# Colipase-like protein 2 and a nanobody: reading an interface swap by swap

Target, colipase-like protein 2 from *Jaculus jaculus*: NIGDRCSHHTECLSACCLLDLDRRGAFCSSKAGRGMSCLPQTRAAINFICPCRMGLTCTSKDMICPRRCHLI

Starting binder, a nanobody, numbered sequentially along the chain: QVQLQESGGGLVQAGGSLRLSCAASGRTSSPYAMAWFRQTPGKEREFVAAIKMSTGNTLYADSVKGRLTISRGNAKNTVSLQMNVLKPDDTAVYYCAAIYLTGGDLDMYWGQGTQVTVSS

Structure prediction before any mutation:
């Protein structure tokens, strides 16, 4: 299912449907791993970044740092 | 801190036009991409349009193709959304987003939103 065209995150096994401006479409992508930028609980049908994979939480340490996936 | 300033929202009759603008500030680097999303109460934020700032490559949601146009503005780190032939279904809060590429990762920032209301 990774790499398949999508229009909503529920179409993807990963629950992540990402915009790709070079391919001019949206495609199922892997969830964010440790240390990667991540989507918090705000859920759009299609996004630029993915939520964290199981076992990780999407947080930032302070207000100026971007959200990233951390071990729980 | 990255800040996004949206403008141009308001009340317009069906069939009319509006032009939304958004400027990103707070970083020395330019955004990788800028985008517009919209949201009505009780629903997920819906992708509307995006543009890659270096190339001008655009992508539109199917629901808005042919009516809405995203373009890079004249000012640095600015985009606009030209909205034509507006329908009541286009009523929503429109959010600008700026996407920065840092060390191979994308960091996404949102504006406060601007209300667009289309009356019949």
């Amino acid at each position: 299912n990774i790499g398949d065209r999508c229009s909503h995150h529920t179409e993807c096994l990963s629950a992540c449907c990402l915009l790709d401006l070079d391919r001019r479409g949206a495609f199922c992508s892997s969830k964010a791993g440790r240390g990667m930028s991540c989507l918090p609980q705000t859920r759009a049908a299609i996004n630029f970044i993915c939520p964290c994979r199981m076992g990780l939480t999407c947080t930032s340490k302070d207000m100026i740092c971007p959200r990233r996936c951390h071990l729980i | 801190q990255v800040q996004l300033q949206e403008s141009g929202g308001g009340l317009v009759q069906a069939g009319g036009s509006l032009r939304l603008s958004c400027a990103a500030s707070g970083r020395t680097s330019s955004p990788y991409a800028m985008a517009w999303f919209r949201q009505t109460p009780g629903k997920e934020r819906e992708f509307v349009a995006a543009i890659k700032m270096s190339t001008g490559n655009t992508l539109y949601a199917d629901s808005v193709k042919g009516r809405l146009t995203i373009s890079r503005g004249n000012a640095k780190n600015t985009v606009s959304l030209q909205m034509n032939v507006l329908k009541p279904d286009d009523t929503a809060v429109y959010y600008c987003a700026a996407i920065y590429l840092t060390g191979g990762d994308l960091d996404m920032y949102w504006g406060q939103g601007t209300q667009v209301t289309v009356s019949s």

Every structure and every verdict on binding here was computed by prediction; none was measured in a laboratory.

## The CDR2 edge

The first step made two swaps in CDR2 of the binder: tryptophan in place of Lys52 and glutamate in place of Asn57. Computed binding went down by a large margin, so the starting design stayed the best. In that design, Lys52 lay against the target's Leu21 and formed a salt bridge with its Asp22, while Asn57 hydrogen-bonded to the target's Arg24. The model found no dependable placement for the variant, so there were no new contacts to compare. Tryptophan's bulk may have been hard to fit where lysine had been, but the pair doesn't show which swap did the harm.

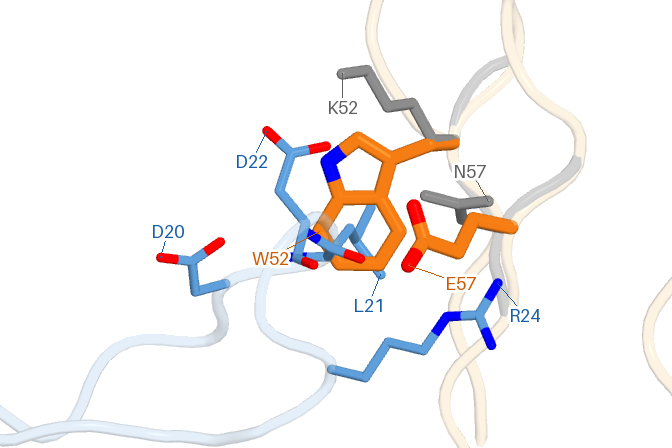
Tryptophan in place of Lys52 and glutamate in place of Asn57, laid onto the earlier design's pose, with old side chains gray, new ones orange, and the target's Asp20, Leu21, Asp22 and Arg24 blue. In every panel, a dashed line is a polar contact in that particular model; some don't hold up in repeat predictions, and the text doesn't count them.

## CDR3 and its neighbors

The second step moved to CDR3, with valine in place of Ile99 and leucine in place of Asp105. The modelled interaction got stronger, and both swaps were carried forward. Valine kept the packing on the target's Phe48 that isoleucine had made. Asp105 had formed a salt bridge with the target's Arg68; leucine gave that up for light contact with Gly35 and Met36. The lost charge pair may have been affordable because the binder's Asp107 still bridged to Arg68.

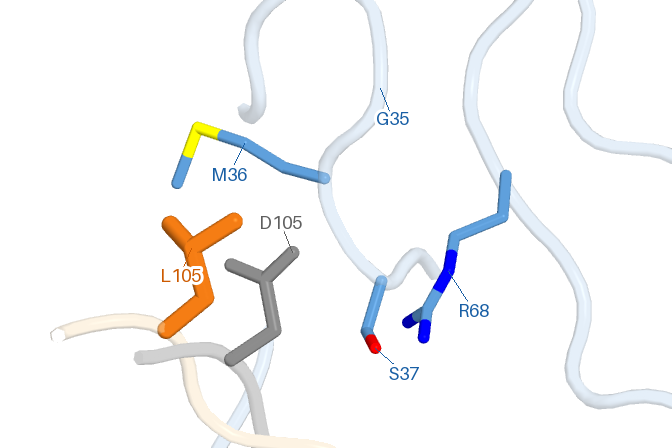
Leucine in place of Asp105, with the target's Gly35, Met36, Ser37 and Arg68.

Next came tryptophan in place of Tyr32, in CDR1, together with glycine in place of Leu106, in CDR3. This pair was inferior by the score, and the best design so far was kept. Tyr32 had only brushed the target's Leu21 and Asp22, whereas tryptophan packed against Leu21 and Phe48. At 106, the binder's backbone kept its hydrogen bond to the target's Ser37. More contact at 32 thus came with a poorer prediction. Glycine's extra flexibility in the loop is one possible cost.

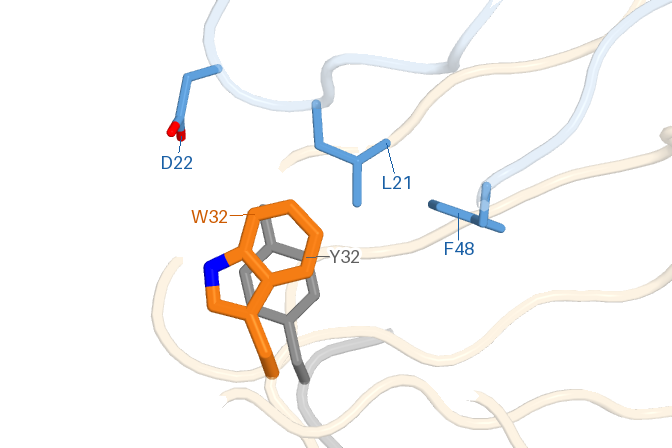
Tryptophan in place of Tyr32, with the target's Leu21, Asp22 and Phe48.

The fourth step put aspartate in place of Asn57 in CDR2 and arginine in place of Tyr109 in CDR3. Computed binding was essentially unchanged, and neither swap was kept. Asn57 had packed on and hydrogen-bonded to the target's Arg24; aspartate made a salt bridge with it instead. Tyr109 had rested on the target's Pro66, while the arginine side chain reached the backbone of Met63 and Ile64 with hydrogen bonds. Negative aspartate is a natural partner for positive Arg24, but any benefit may have been offset elsewhere.

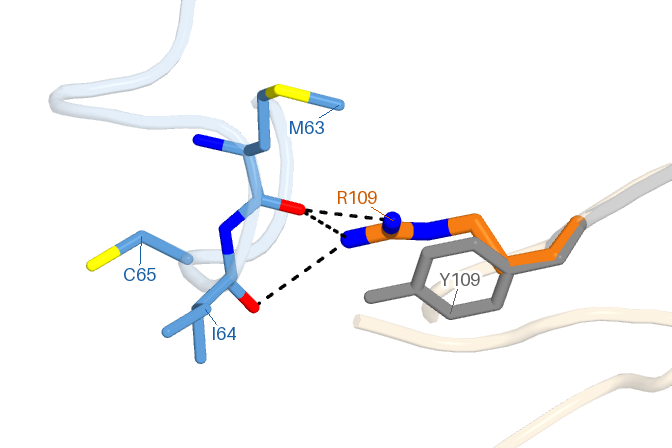
Arginine in place of Tyr109, the old binder laid onto the new pose, with the target's Met63, Ile64 and Cys65.

In the fifth step, asparagine in place of Ala33 in CDR1 was paired with methionine in place of Lys52 in CDR2. The pair was expected to hurt binding badly, and the best design so far stood. Ala33 had sat lightly against the target's Leu21 and Phe48; Lys52 had packed on Leu21 and Asp22 and bridged to the latter. Again the model gave no trustworthy pose, so the new contacts can't be read. Polar asparagine may have been a poor match for greasy Leu21 and Phe48, though methionine could equally have been at fault.

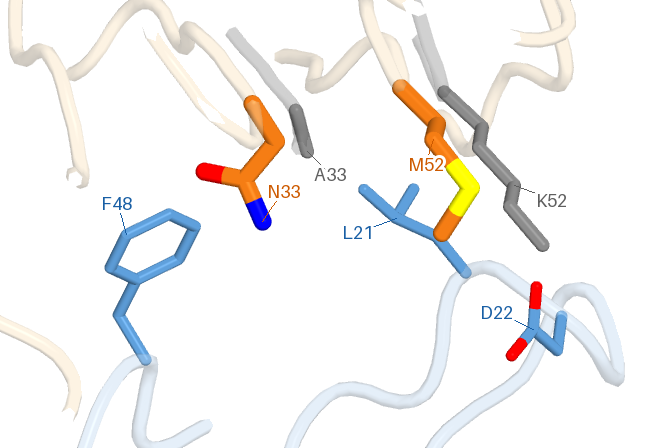
Methionine in place of Lys52 and asparagine in place of Ala33, with the target's Leu21, Asp22 and Phe48.

The sixth step returned to CDR3, with proline in place of Leu106 and aspartate in place of Met108. By the score, this version was superior, and both swaps joined the best design so far. Proline kept the backbone hydrogen bond to the target's Ser37 and also packed on Ser37 and Ile49. Met108 had packed on Phe48 and Ile49; aspartate held on to Ile49 only. Proline's stiffness may have helped hold the loop in place, but the two swaps were not separated.

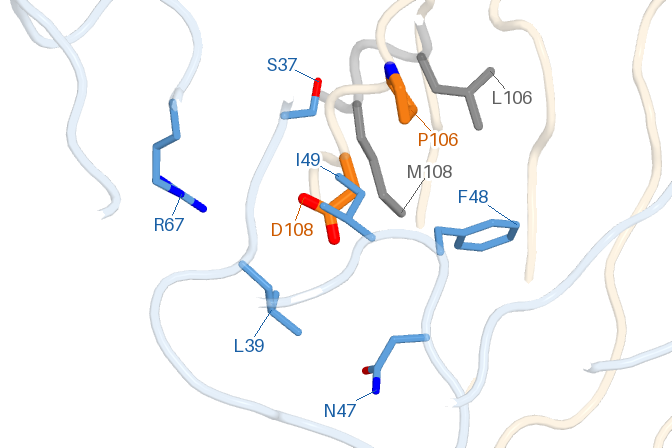
Aspartate in place of Met108 and proline in place of Leu106, with the target's Ser37, Leu39, Asn47, Phe48, Ile49 and Arg67.

## Across the three loops

The seventh step placed leucine at Asn57 and glutamine at Leu59, both in CDR2. Computed binding dropped steeply, and the swaps were discarded. Asn57 had barely met the target's Leu21, and leucine added only a light touch on Arg24. Leu59 had packed on Leu21, Arg24 and Gly25. Glutamine packed on Leu19, Arg24 and Gly25, and its side chain hydrogen-bonded to the backbone of Gly25. That new bond did not rescue the prediction, perhaps because a polar side chain suits this largely nonpolar spot less well.

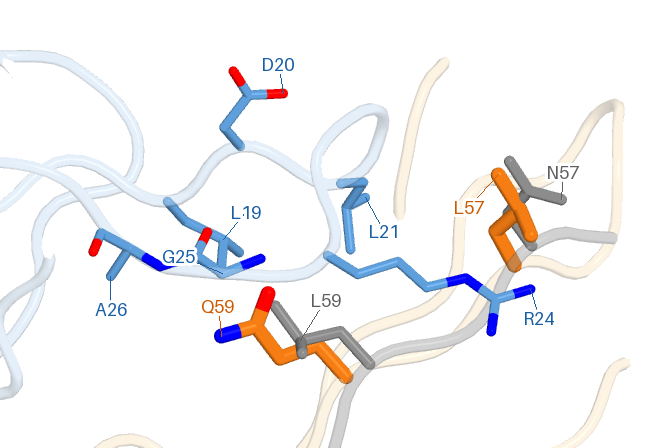
Glutamine in place of Leu59 and leucine in place of Asn57, with the target's Leu19, Asp20, Leu21, Arg24, Gly25 and Ala26.

The eighth step tried aspartate in place of Leu59 in CDR2 and glutamate in place of Asp107 in CDR3. The modelled interaction got much weaker, leaving the best design so far in place. Leu59 had its packing on Leu21, Arg24 and Gly25, and Asp107 its salt bridge with the target's Arg68. No reliable pose emerged for the variant. A charged group where leucine had packed is a plausible problem, although glutamate's extra length at 107 can't be ruled out.

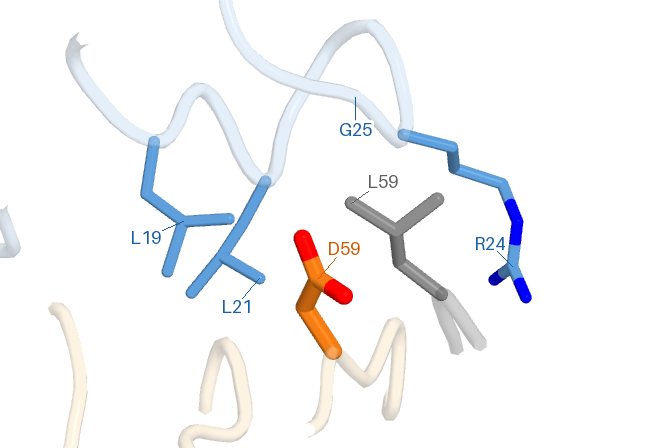
Aspartate in place of Leu59, with the target's Leu19, Leu21, Arg24 and Gly25.

The ninth step combined glycine in place of Tyr32 in CDR1 with asparagine in place of Asp107 in CDR3. It was expected to hurt, and the earlier residues were retained. Tyr32 had only grazed the target's Asp22, and glycine made no steady contact. Asparagine exchanged the salt bridge with Arg68 for a hydrogen bond to it, plus packing on Pro66. Being neutral, asparagine can't match aspartate's charge pairing with arginine, which may account for some of the loss.

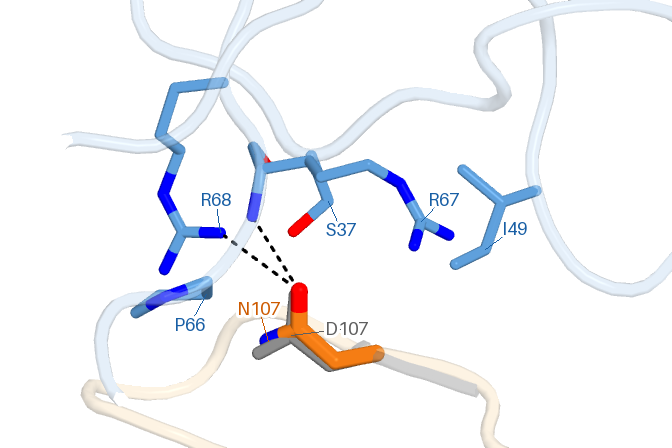
Asparagine in place of Asp107, with the target's Ser37, Ile49, Pro66, Arg67 and Arg68.

The tenth step put aspartate in place of Tyr32 in CDR1 and leucine in place of Pro106 in CDR3. Computed binding went down, and neither swap was adopted. Tyr32's faint contact with the target's Asp22 disappeared. Leucine kept the backbone hydrogen bond to Ser37 and the packing on Ile49, but lost proline's packing on Ser37. Losing proline's rigidity may have mattered, though the change at 32 clouds the reading.

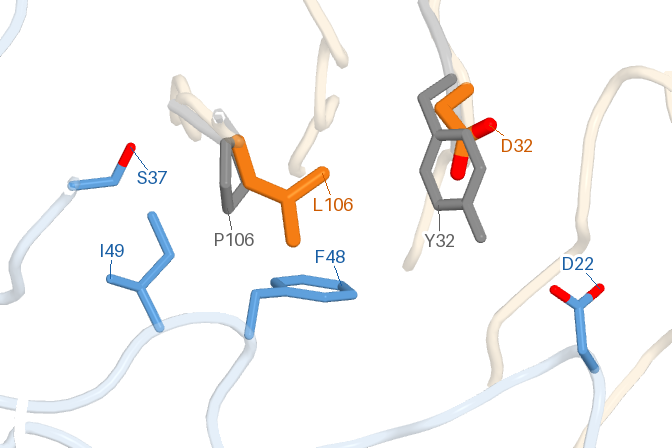
Leucine in place of Pro106 and aspartate in place of Tyr32, with the target's Asp22, Ser37, Phe48 and Ile49.

## Around Leu21 and Asp22

The eleventh step brought valine in place of Ala33 in CDR1 and arginine in place of Leu101 in CDR3. The score judged the result superior, and both swaps were carried forward. Ala33 had barely reached the target's Leu21; valine packed on it. Position 101 had no steady target contact before or after. Valine's larger nonpolar side chain suits Leu21, a likely part of the gain, but arginine's share remains unknown.

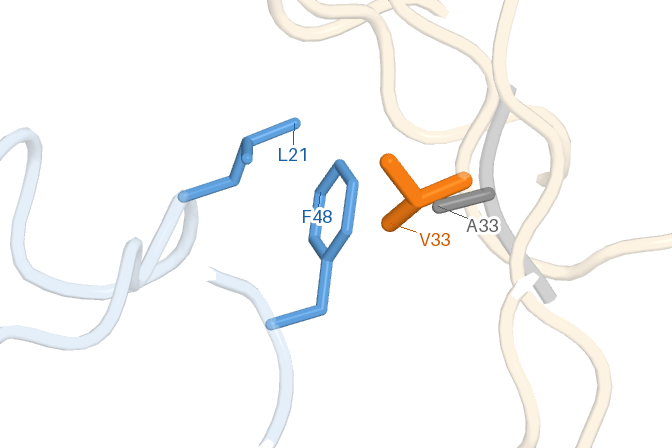
Valine in place of Ala33, with the target's Leu21 and Phe48.

The twelfth step made two CDR2 swaps, arginine in place of Lys52 and glycine in place of Leu59. The computed interaction weakened greatly, and the best design so far was unchanged. Lys52 had bridged to the target's Asp22, and Leu59 had packed on Leu19, Arg24 and Gly25. The model offered no firm pose to inspect. Arginine keeps lysine's positive charge, so the missing leucine side chain is the likelier trouble, though this remains an inference.

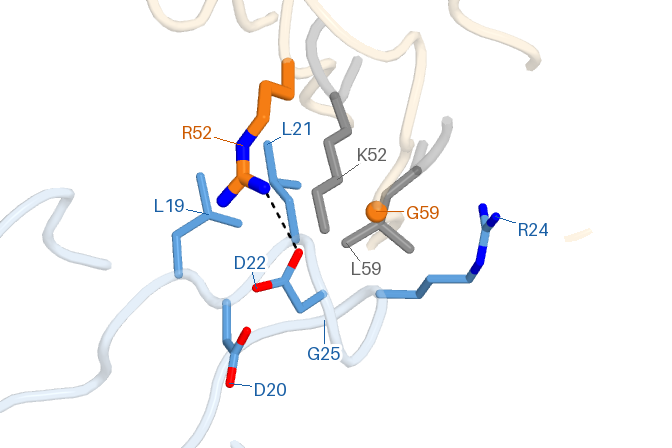
Glycine in place of Leu59 and arginine in place of Lys52, with the target's Leu19, Asp20, Leu21, Asp22, Arg24 and Gly25.

The thirteenth step, also in CDR2, set asparagine in place of Lys52 and tryptophan in place of Met53. The prediction barely moved, and the swaps were not kept. Asparagine lost the salt bridge with the target's Asp22 and only skimmed Leu21 and Asp22. Position 53 had no steady contact with either residue. Packing by the binder's Val33 on Leu21 and by its Asp108 on Phe48 also went. The contacts alone don't explain why so much loss left the score level.

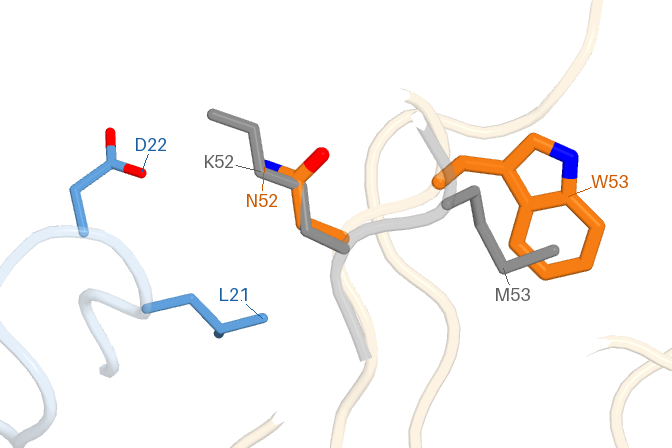
Asparagine in place of Lys52 and tryptophan in place of Met53, with the target's Leu21 and Asp22.

The fourteenth step joined asparagine in place of Lys52 with leucine in place of Pro31 in CDR1. Computed binding held level, so the best design so far remained. The bridge to Asp22 again gave way to a light touch, this time on Leu21 alone, and the same packing by Val33 and Asp108 was lost. Position 31 made no steady contact before or after. The Lys52 salt bridge may simply carry little weight in the prediction.

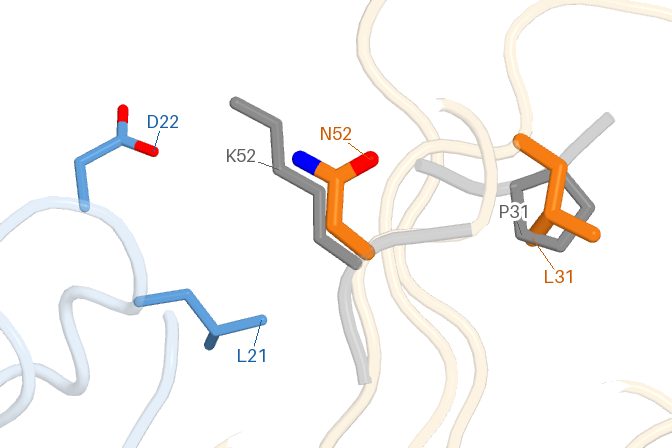
Asparagine in place of Lys52 and leucine in place of Pro31, with the target's Leu21 and Asp22.

The fifteenth step paired asparagine in place of Lys52 with glycine in place of Ser30 in CDR1. Neither gain nor loss of note was predicted, and the swaps were dropped. Asparagine traded the salt bridge for faint contact with Leu21, and Val33 lost its packing there. Position 30 stayed clear of the target. A new hydrogen bond from the backbone of the binder's Thr102 to the target's Arg68 may have offset some of this.

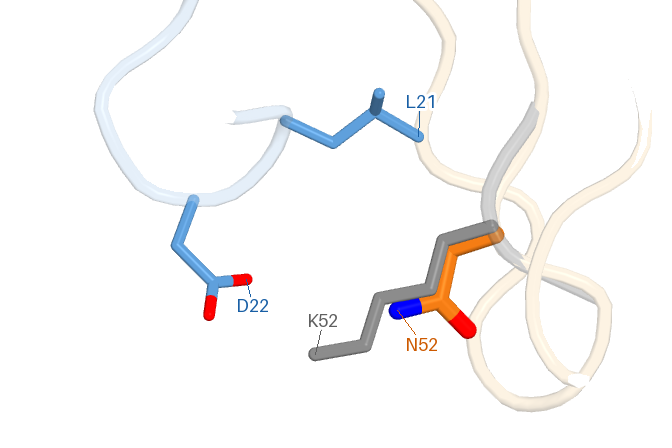
Asparagine in place of Lys52, with the target's Leu21 and Asp22.

The sixteenth step set asparagine in place of Lys52 beside arginine in place of Thr102 in CDR3. The score stayed about where it was, and neither swap was taken up. Asparagine again only brushed Leu21 and Asp22, and Val33's packing on Leu21 was lost. Thr102 had lightly touched the target's Arg68; arginine packed on Pro66 instead. That new packing may have balanced the losses, but the pair leaves this open.

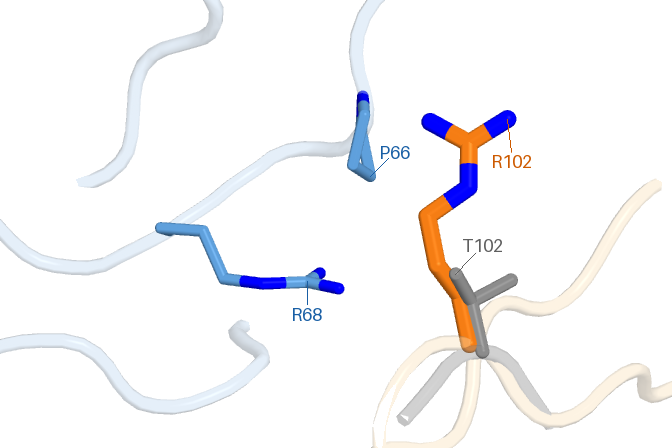
Arginine in place of Thr102, with the target's Pro66 and Arg68.

The overall best was therefore the design from the eleventh step, predicted to bind far better than the start. It carried valine at 33 and 99, arginine at 101, leucine at 105, proline at 106 and aspartate at 108.

Final binder: QVQLQESGGGLVQAGGSLRLSCAASGRTSSPYVMAWFRQTPGKEREFVAAIKMSTGNTLYADSVKGRLTISRGNAKNTVSLQMNVLKPDDTAVYYCAAVYRTGGLPDDYWGQGTQVTVSS

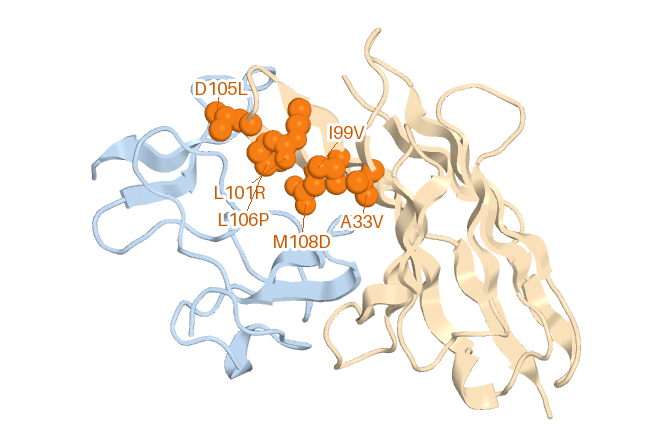
The whole final complex, with the target pale blue, the binder pale orange, and the side chains that differ from the start shown as orange spheres.

## What this target wants from a binder

The predictions favor a nonpolar core with charges placed around it. At 59, leucine packs on the target's Leu19, Arg24 and Gly25; glutamine, aspartate and glycine all came with large predicted losses, though always alongside another swap. Valine at 33 suits Leu21, and valine at 99 still packs on Phe48. Leucine at 105 lies against Met36 and Arg68 in the final model.

In CDR3, proline at 106 is favored over leucine or glycine, with the doubt that position 32 changed in both losing steps. Aspartate at 107 is the preferred partner for Arg68; glutamate and asparagine fared worse, again in pairs. Aspartate at 108 packs on Phe48 and Ile49 and, in the final model, bridges to Arg67.

Lys52 bridges to Asp22, yet asparagine there was repeatedly predicted to do about as well. Tryptophan, methionine and arginine appeared only in pairs that lost heavily, so they look risky rather than proven harmful. Aspartate at 57 looks tolerable opposite Arg24. The framework contacts, including Glu44 with the target's His8 and His9 and Phe37 with Ala44 and Phe48, were never varied, so keeping them is the cautious choice. Above all, the predictions advise against putting polar or charged groups, or glycine, where Leu59 packs, and against judging a swap by its number of new contacts alone.